Designing a minibinder against ribonuclease VapC

The target is ribonuclease VapC from the Terrabacteria group, possibly a single domain of it.

Target sequence: MRVLFDSSVIVAALVVSHPSHAACALQLNQALQQDIQGVISTHSLAEIYSVITRLPLQIPIRPQLAQQQLAVNLQHFEFVPLLVEDYQAAIAQMVSLNLPGGGIFDALIAQAAIKANVDKLLTLNPKHFNRLGEVIARLVQVPHFSKSL

Starting binder sequence: QEKKELIKQALQFLLKNAPSSLELMAELVKEIINGENTEENLKELESAFEYIIQYEKFFIAFVKDKLSN

The predicted pose of the binder on its target:
């Protein structure tokens, strides 16, 4: 199973005090154990670093720790590069949906998911992806503890 | 069953993350002993050490929660 991790899920998995830490860390652990194929866009790599090093924690996550945590936790991930064509496609989609502003970054993550042919898109922000269309919406999942199938 | 599997997965996550933080700490201590960038490296060391402490505290709390519920 091929699973794209949105930045929100990895941030929560790397920040112990995050309310969703346990659920996100256990999903990320499945990728660490190679029980699933983790997928991430190259854009999300930069976004995660930016977010976790700027969190207003009592003891901040400093740059060297952030680098080490990304290297360890993403060691088995497939990285999806975003080329100019992907940016142009994301912009066209935002124009078609008449959505200005920061939603473009969610559209880039959605482009990475389609490009990598993933089975699931894990996010803590399902509404941000559901509005991008039915193809993406069908992939969206929020990390949680499953009881039984 | 499911609770035991969740505890196992949390332990697996801890066992992957803790050694890398200890390796970073060892590198930082070596630089500090050599007098290199001491103030900055002390801040980095505190960050790495606190991260391990938070993980261990979270893991113990998680195990207690799953065994009680």
């Amino acid at each position: 199973m091929r699973v794209l991790f949105d930045s929100s899920v990895i941030v929560a998995a790397l920040v112990v005090s995050h309310p969703s830490h346990a659920a996100c860390a256990l999903q990320l652990n499945q990728a660490l154990q190679q029980d699933i194929q983790g997928v991430i866009s190259t854009h999300s790599l930069a976004e995660i670093y930016s977010v976790i090093t700027r969190l207003p924690l009592q003891i901040p996550i400093r740059p060297q720790l952030a680098q080490q945590q990304l290297a360890v936790n993403l060691q088995h991930f497939e990285f999806v590069p975003l080329l100019v064509e992907d940016y142009q496609a994301a912009i066209a989609q935002m124009v078609s949906l008449n959505l200005p502003g920061g939603g473009i970054f969610d559209a880039l993550i959605a482009q990475a998911a389609i490009k990598a042919n993933v089975d699931k898109l894990l996010t803590l922000n399902p509404k941000h992806f559901n509005r991008l269309g039915e193809v993406i919406a069908r992939l969206v999942q929020v990390p949680h503890f499953s009881k039984s199938l | 069953q499911e609770k035991k599997e969740l505890i196992k997965q949390a332990l697996q996550f801890l066992l992957k993350n803790a050694p890398s933080s200890l390796e970073l700490m060892a590198e930082l201590v070596k630089e500090i002993i050599n007098g290199e960038n001491t103030e900055e490296n002390l801040k980095e060391l505190e960050s790495a050490f606190e991260y391990i402490i938070q993980y261990e505290k979270f893991f113990i709390a998680f195990v207690k929660d799953k065994l009680s519920n």

All structures and binding effects described here come from prediction rather than experiment.

1. Q: What do E2I in the binder's first helix and E44Y in its second do together? A: They are predicted to weaken binding greatly, and no reliable complex emerges. E2 only grazes the target, whereas E44 forms a salt bridge with target R62 and a hydrogen bond to the backbone of Q64. That makes E44Y the likelier cause, though this step cannot separate them.

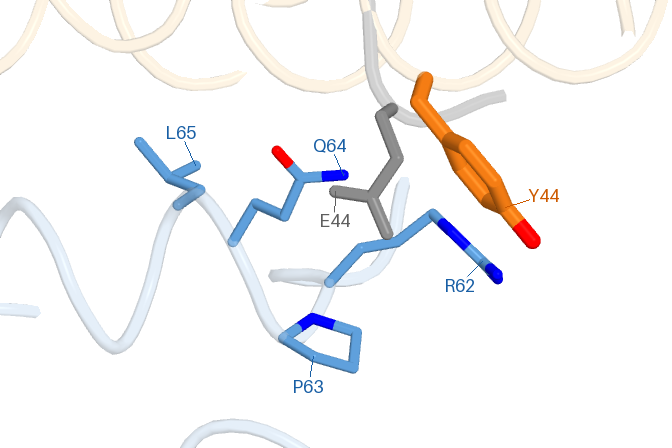
E44Y overlaid on the earlier pose near target R62 and Q64, with the old side chain gray, the new one orange and target residues blue. In every panel, a dashed line is a polar contact in that particular model; the discussion ignores those that don't recur across predictions.

2. Q: How does L6R, in the first helix, fare? A: The modelled interaction gets weaker, and the binder's placement becomes uncertain. L6 rests against target L26 and F145, greasy neighbors that probably suit a charged arginine poorly.

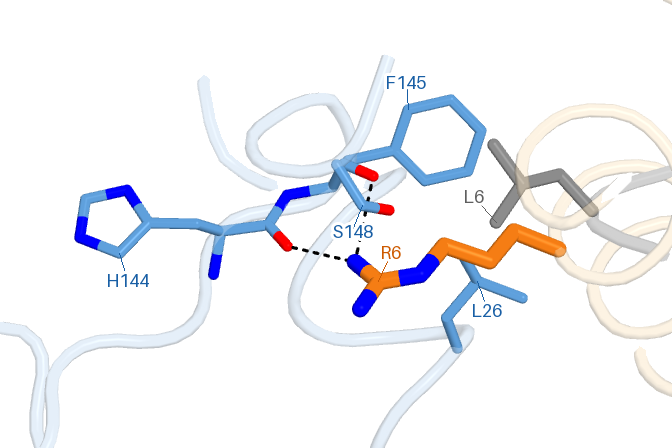
L6R beside target L26 and F145.

3. Q: What about K16V, further along that helix? A: It is predicted to strengthen binding. Both side chains lie against target L32, and a small nonpolar valine may suit that leucine better than a flexible, charged lysine. Although binder L6 loses touch with target L26, this becomes the best design so far.

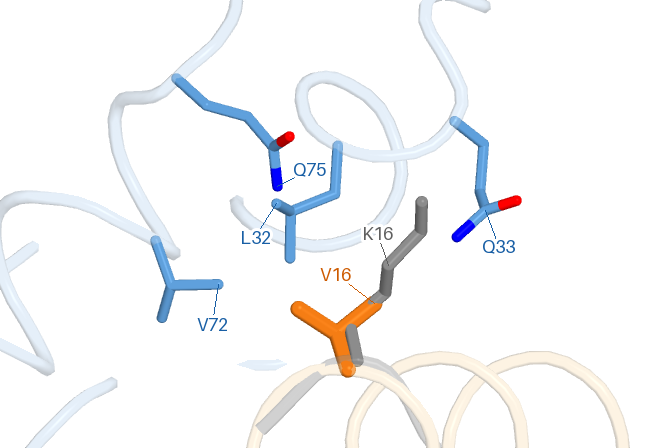
K16V with target L32, Q33 and V72.

4. Q: What follows from pairing V16A with E44L? A: The calculation strongly disfavors the pair and finds no dependable pose. Alanine offers target L32 less surface, and leucine cannot reproduce the polar bonds of E44 to target R62 and Q64. Either loss could matter.

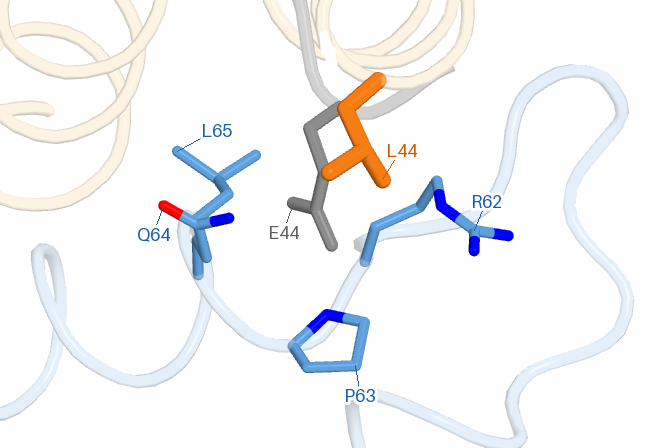
E44L overlaid on the earlier pose near target R62 and Q64.

5. Q: How does the second helix respond to F58W? A: Predicted binding is essentially unchanged, so F58 stays. Tryptophan covers the same target residues, V16, H21 and A22, suggesting room for a larger ring but no reward for it.

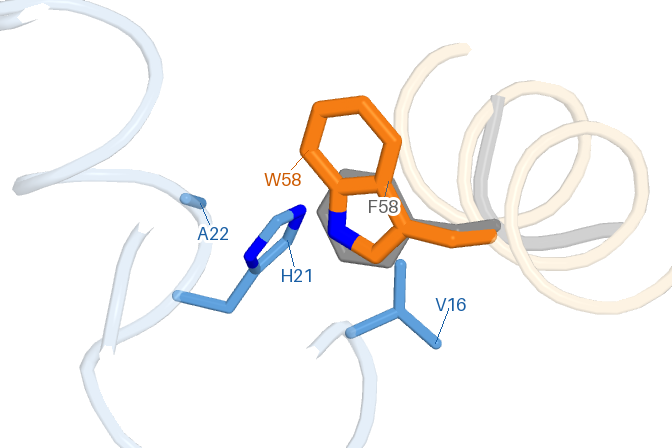
F58W against target V16, H21 and A22.

6. Q: What happens with E44V and F58S together? A: The modelled interaction gets much weaker, with no trustworthy pose. Valine removes the charge facing target R62, while serine removes the ring covering target V16, H21 and A22. Their separate costs are unknown.

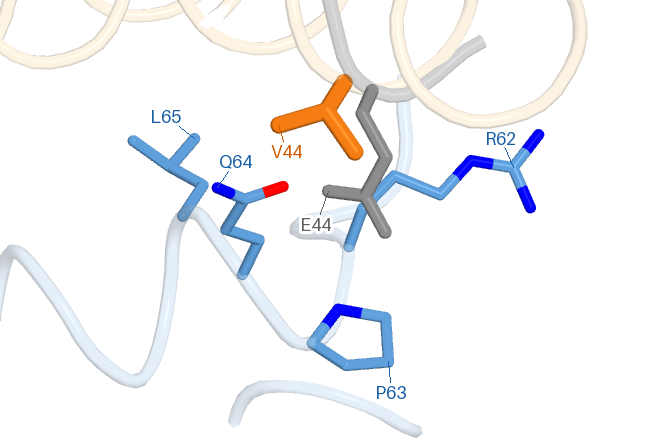
E44V near target R62 and Q64.

7. Q: And K43E combined with E44Y? A: This pair is predicted to weaken binding. Y44 still leans on target R62 and Q64 but forms neither the salt bridge nor the hydrogen bond, and E43 hardly reaches R62. Binder E40 and S47 also lose their bonds to R62, and binder E46 leaves target I59, suggesting that this whole stretch loosens.

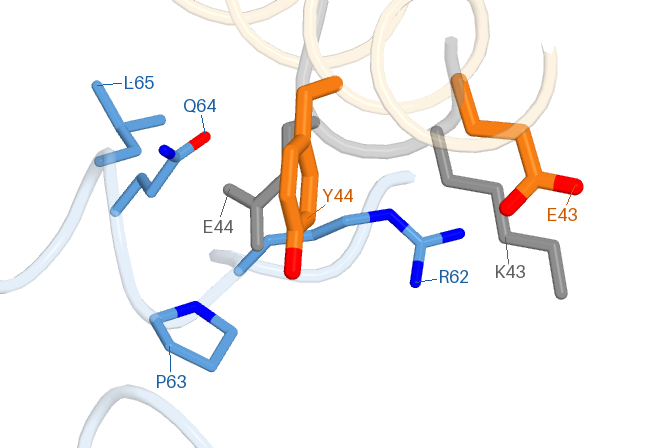
K43E and E44Y near target R62 and Q64.

8. Q: What is the effect of S47R, in the second helix? A: Predicted binding weakens sharply, and the complex cannot be placed with confidence. The small serine hydrogen-bonds to the backbone of target P60 and R62. Arginine is probably too long for that spot, and brings a positive charge close to R62.

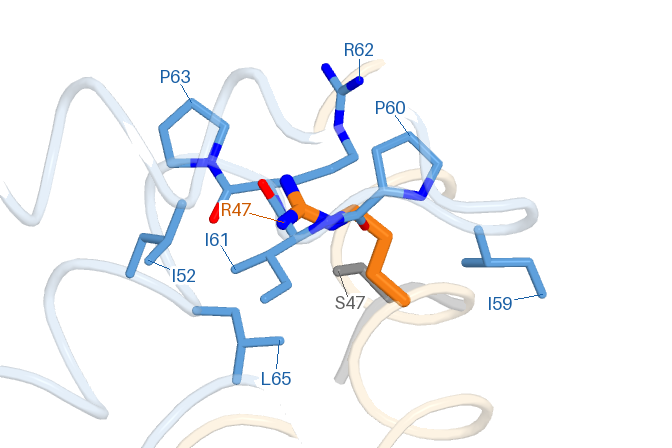
S47R overlaid on the earlier pose among target I59, P60, I61 and R62.

9. Q: How does A48F, one position along, turn out? A: It is strongly disfavored by the calculation, which yields no reliable pose. A48 only brushes target L65, so lost contacts explain little. A phenyl ring may crowd the interface or the binder's own helices.

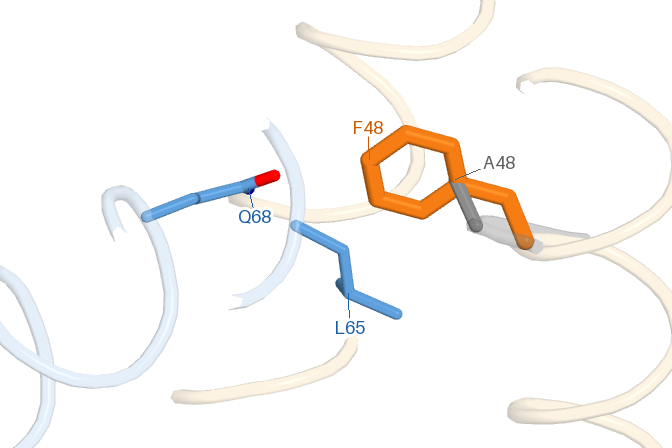
A48F near target L65 and Q68.

10. Q: What do Q9W and L24I do in the first helix? A: Together they are predicted to weaken binding greatly, leaving the pose unresolved. The backbone of Q9 hydrogen-bonds to target N29, and L24 nestles against target Q64, L65 and Q68. Tryptophan's bulk or isoleucine's different branching could spoil the fit.

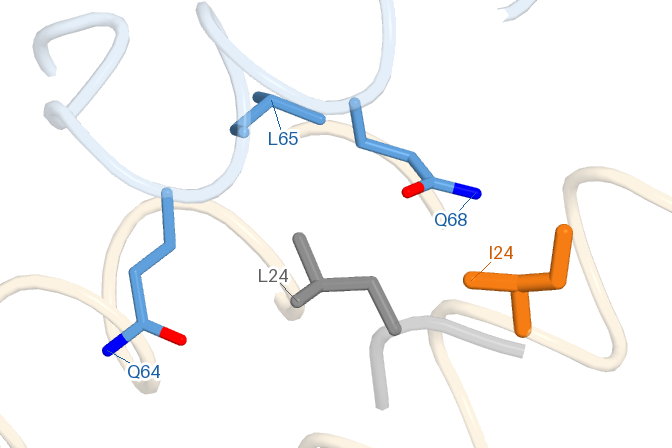
L24I overlaid on the earlier pose beside target Q64, L65 and Q68.

11. Q: What about Q9I alone? A: The modelled interaction gets far weaker. Isoleucine touches target L26 and N29, but the backbone hydrogen bonds from binder positions 9 and 13 to N29 both disappear. The added nonpolar contact apparently does not make up for them.

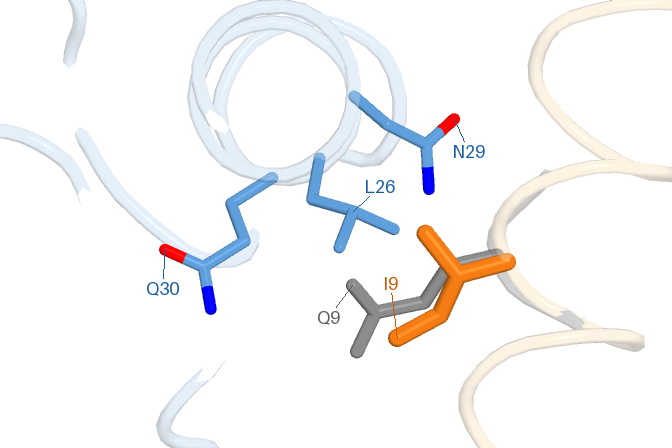
Q9I with target L26, N29 and Q30.

12. Q: How do S21I in the first helix and Y55S in the second fare together? A: They are predicted to strengthen binding greatly, and both carry forward in the best design so far. I21 trades serine's hydrogen bond to target Q69 for packing against L65 and Q69. S55 gives up tyrosine's bond to the backbone of target A13 and its contact with H21, and only skims V16. Binder Y51 now reaches target V16 and I61, and binder N17 bonds to Q69, though the S20 bond to Q69 and the E44 salt bridge to R62 are lost. The helices may settle more snugly, but neither mutation can be credited alone.

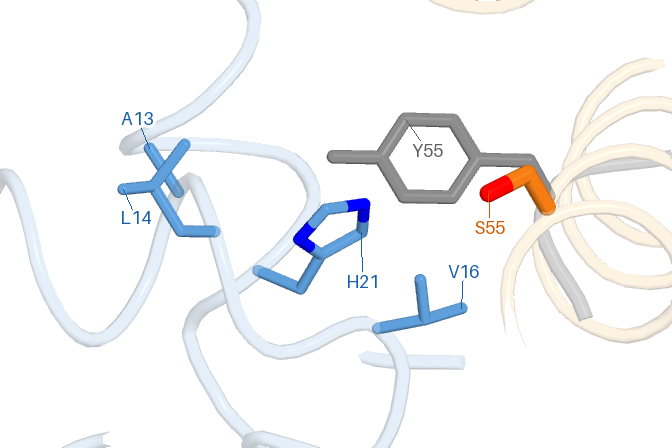
Y55S near target A13, L14, V16 and H21.

13. Q: What do Q1D and N69Q do at the binder's two ends? A: Predicted binding stays about level, and neither is kept. These positions make no lasting contact with the target before or after.

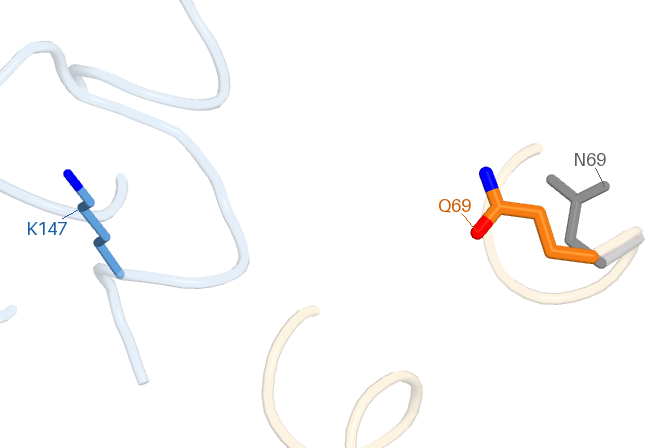
N69Q with target K147.

14. Q: And N69Q by itself? A: The calculation is indifferent to it. One polar amide replaces another at a tip that still does not engage the target, so N69 stays.

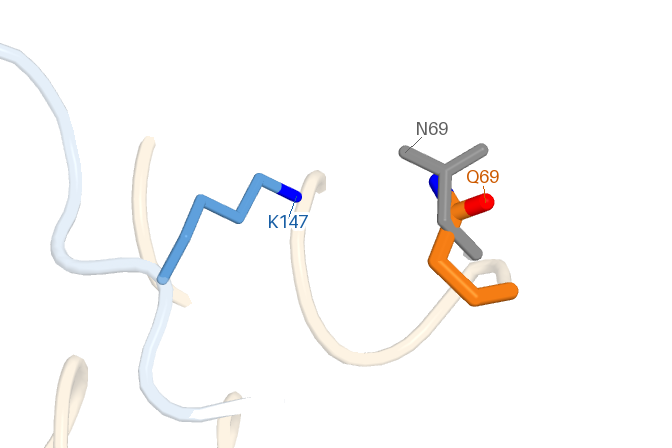
N69Q, again with target K147.

15. Q: What does K43E do alone? A: The modelled interaction is about as strong as before, so K43 stays. Glutamate turns a packing contact with target R62 into a salt bridge, perhaps one too exposed to water to add much. This hints that E44Y is the costlier mutation in step 7, although the background differs.

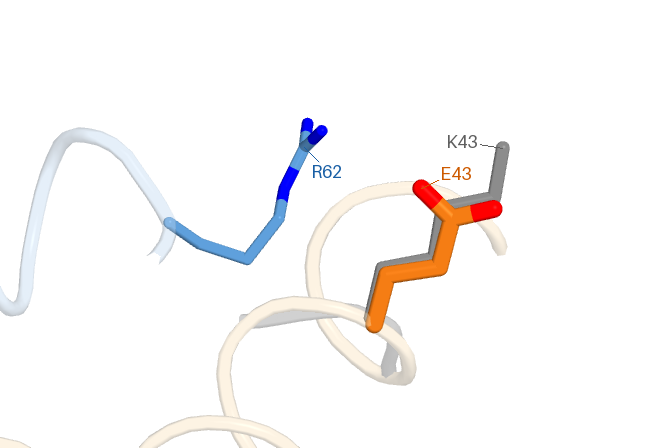
K43E beside target R62.

16. Q: How does F62L, late in the second helix, perform? A: It is predicted to weaken binding greatly. The phenylalanine ring spans target A22, F145 and L149, while leucine holds no steady contact. Binder Q9 picks up target L26, but Q12 loses Q33 and F13 loses A25 and its bond to N29. The ring seems to help seat both helices.

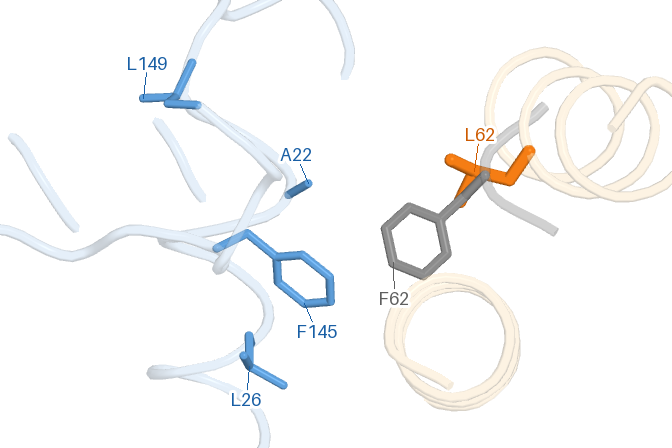
F62L with target A22, L26, F145 and L149.

17. Q: What comes of L28T in the first helix with Y51H in the second? A: The calculation strongly disfavors them. Position 28 scarcely meets target Q64 either way. H51 keeps target L65 and the hydrogen bond to Q69, but loses V16, I61 and L14, including the bond to L14's backbone. Binder Q12 and N17 also lose bonds to target N29 and Q69, respectively. Histidine's shorter reach is a plausible cause, though L28T may contribute.

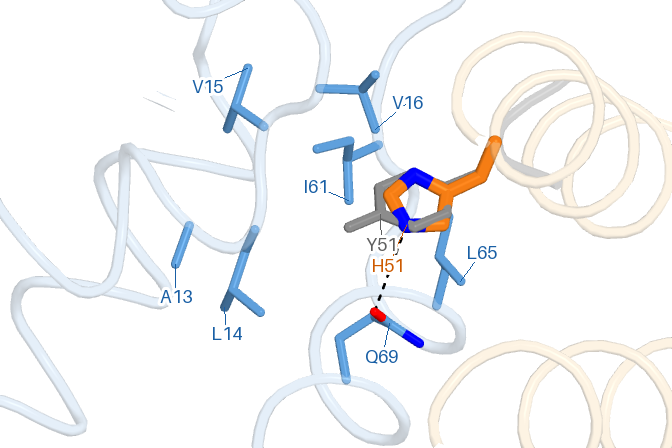
Y51H among target L14, V16, I61, L65 and Q69.

18. Q: What is the effect of E44I alone? A: Predicted binding weakens. Isoleucine still touches target Q64 but loses the bond to its backbone and the contact with R62. Binder L6 regains target L26, while S20 and Y51 lose packing on Q68 and I61, respectively. The salt bridge is already absent here, so glutamate's value seems to extend beyond that pairing.

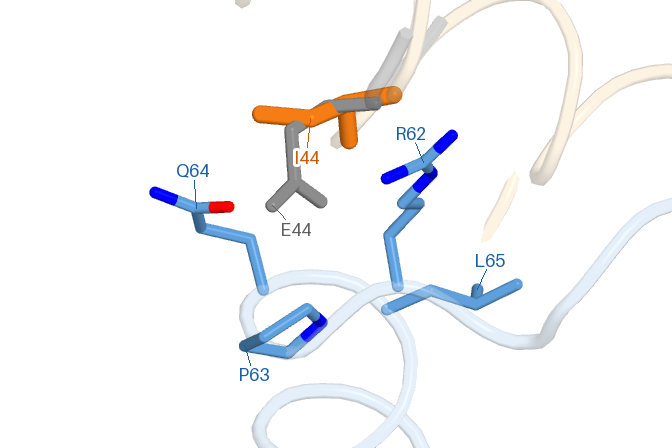
E44I near target R62 and Q64.

19. Q: What do L6Y and N17P do in the first helix? A: The modelled interaction gets much weaker, and no pose is dependable. Tyrosine puts a larger, more polar group beside target F145. Proline cannot make the hydrogen bonds of N17 to target Q69 and N73, and tends to kink helices. Either could be responsible.

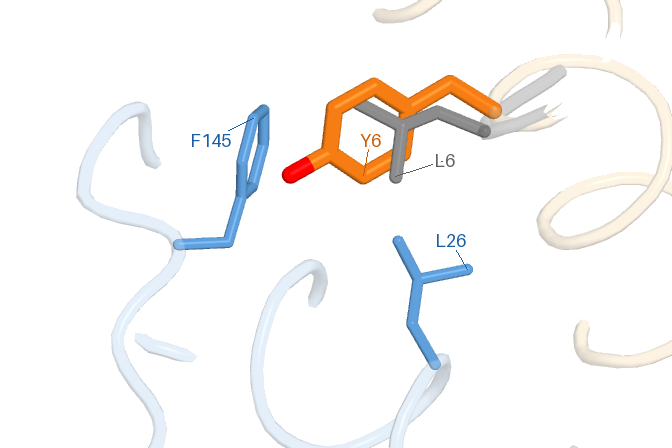
L6Y overlaid on the earlier pose beside target L26 and F145.

The best design overall comes from step 12 and carries K16V, S21I and Y55S. It has a confidently modelled interface and is predicted to bind far more strongly than the starting design.

Final binder sequence: QEKKELIKQALQFLLVNAPSILELMAELVKEIINGENTEENLKELESAFEYIIQSEKFFIAFVKDKLSN

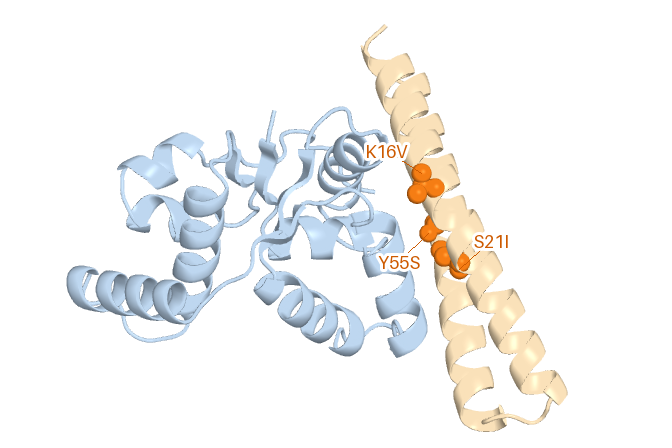
The final complex, with the target pale blue, the binder pale orange and the side chains that differ from the start as orange spheres.

What does this target want from a binder? The predictions favor nonpolar side chains on its greasy patches: binder L6 against target F145, V16 against L32 and, as part of a pair with the small S55, I21 against L65. They favor aromatic rings on the second helix: F62 across target A22, F145 and L149, phenylalanine or tryptophan at 58, and probably Y51 reaching the backbone of target L14. Binder F13 also packs broadly, though it is never varied.

The favored polar anchors are binder E44 and a small S47 along the target's P60 to Q64 stretch, Q9 beside target N29, and probably N17 bonding to target Q69 and N73. The calculation disfavors arginine at binder position 6, isoleucine at 9, bulk at 47 or 48 and leucine at 62, as well as every variant tried with a nonpolar or aromatic residue at 44. The mutations at the binder's tips and the extra salt bridge from position 43 bring no predicted gain.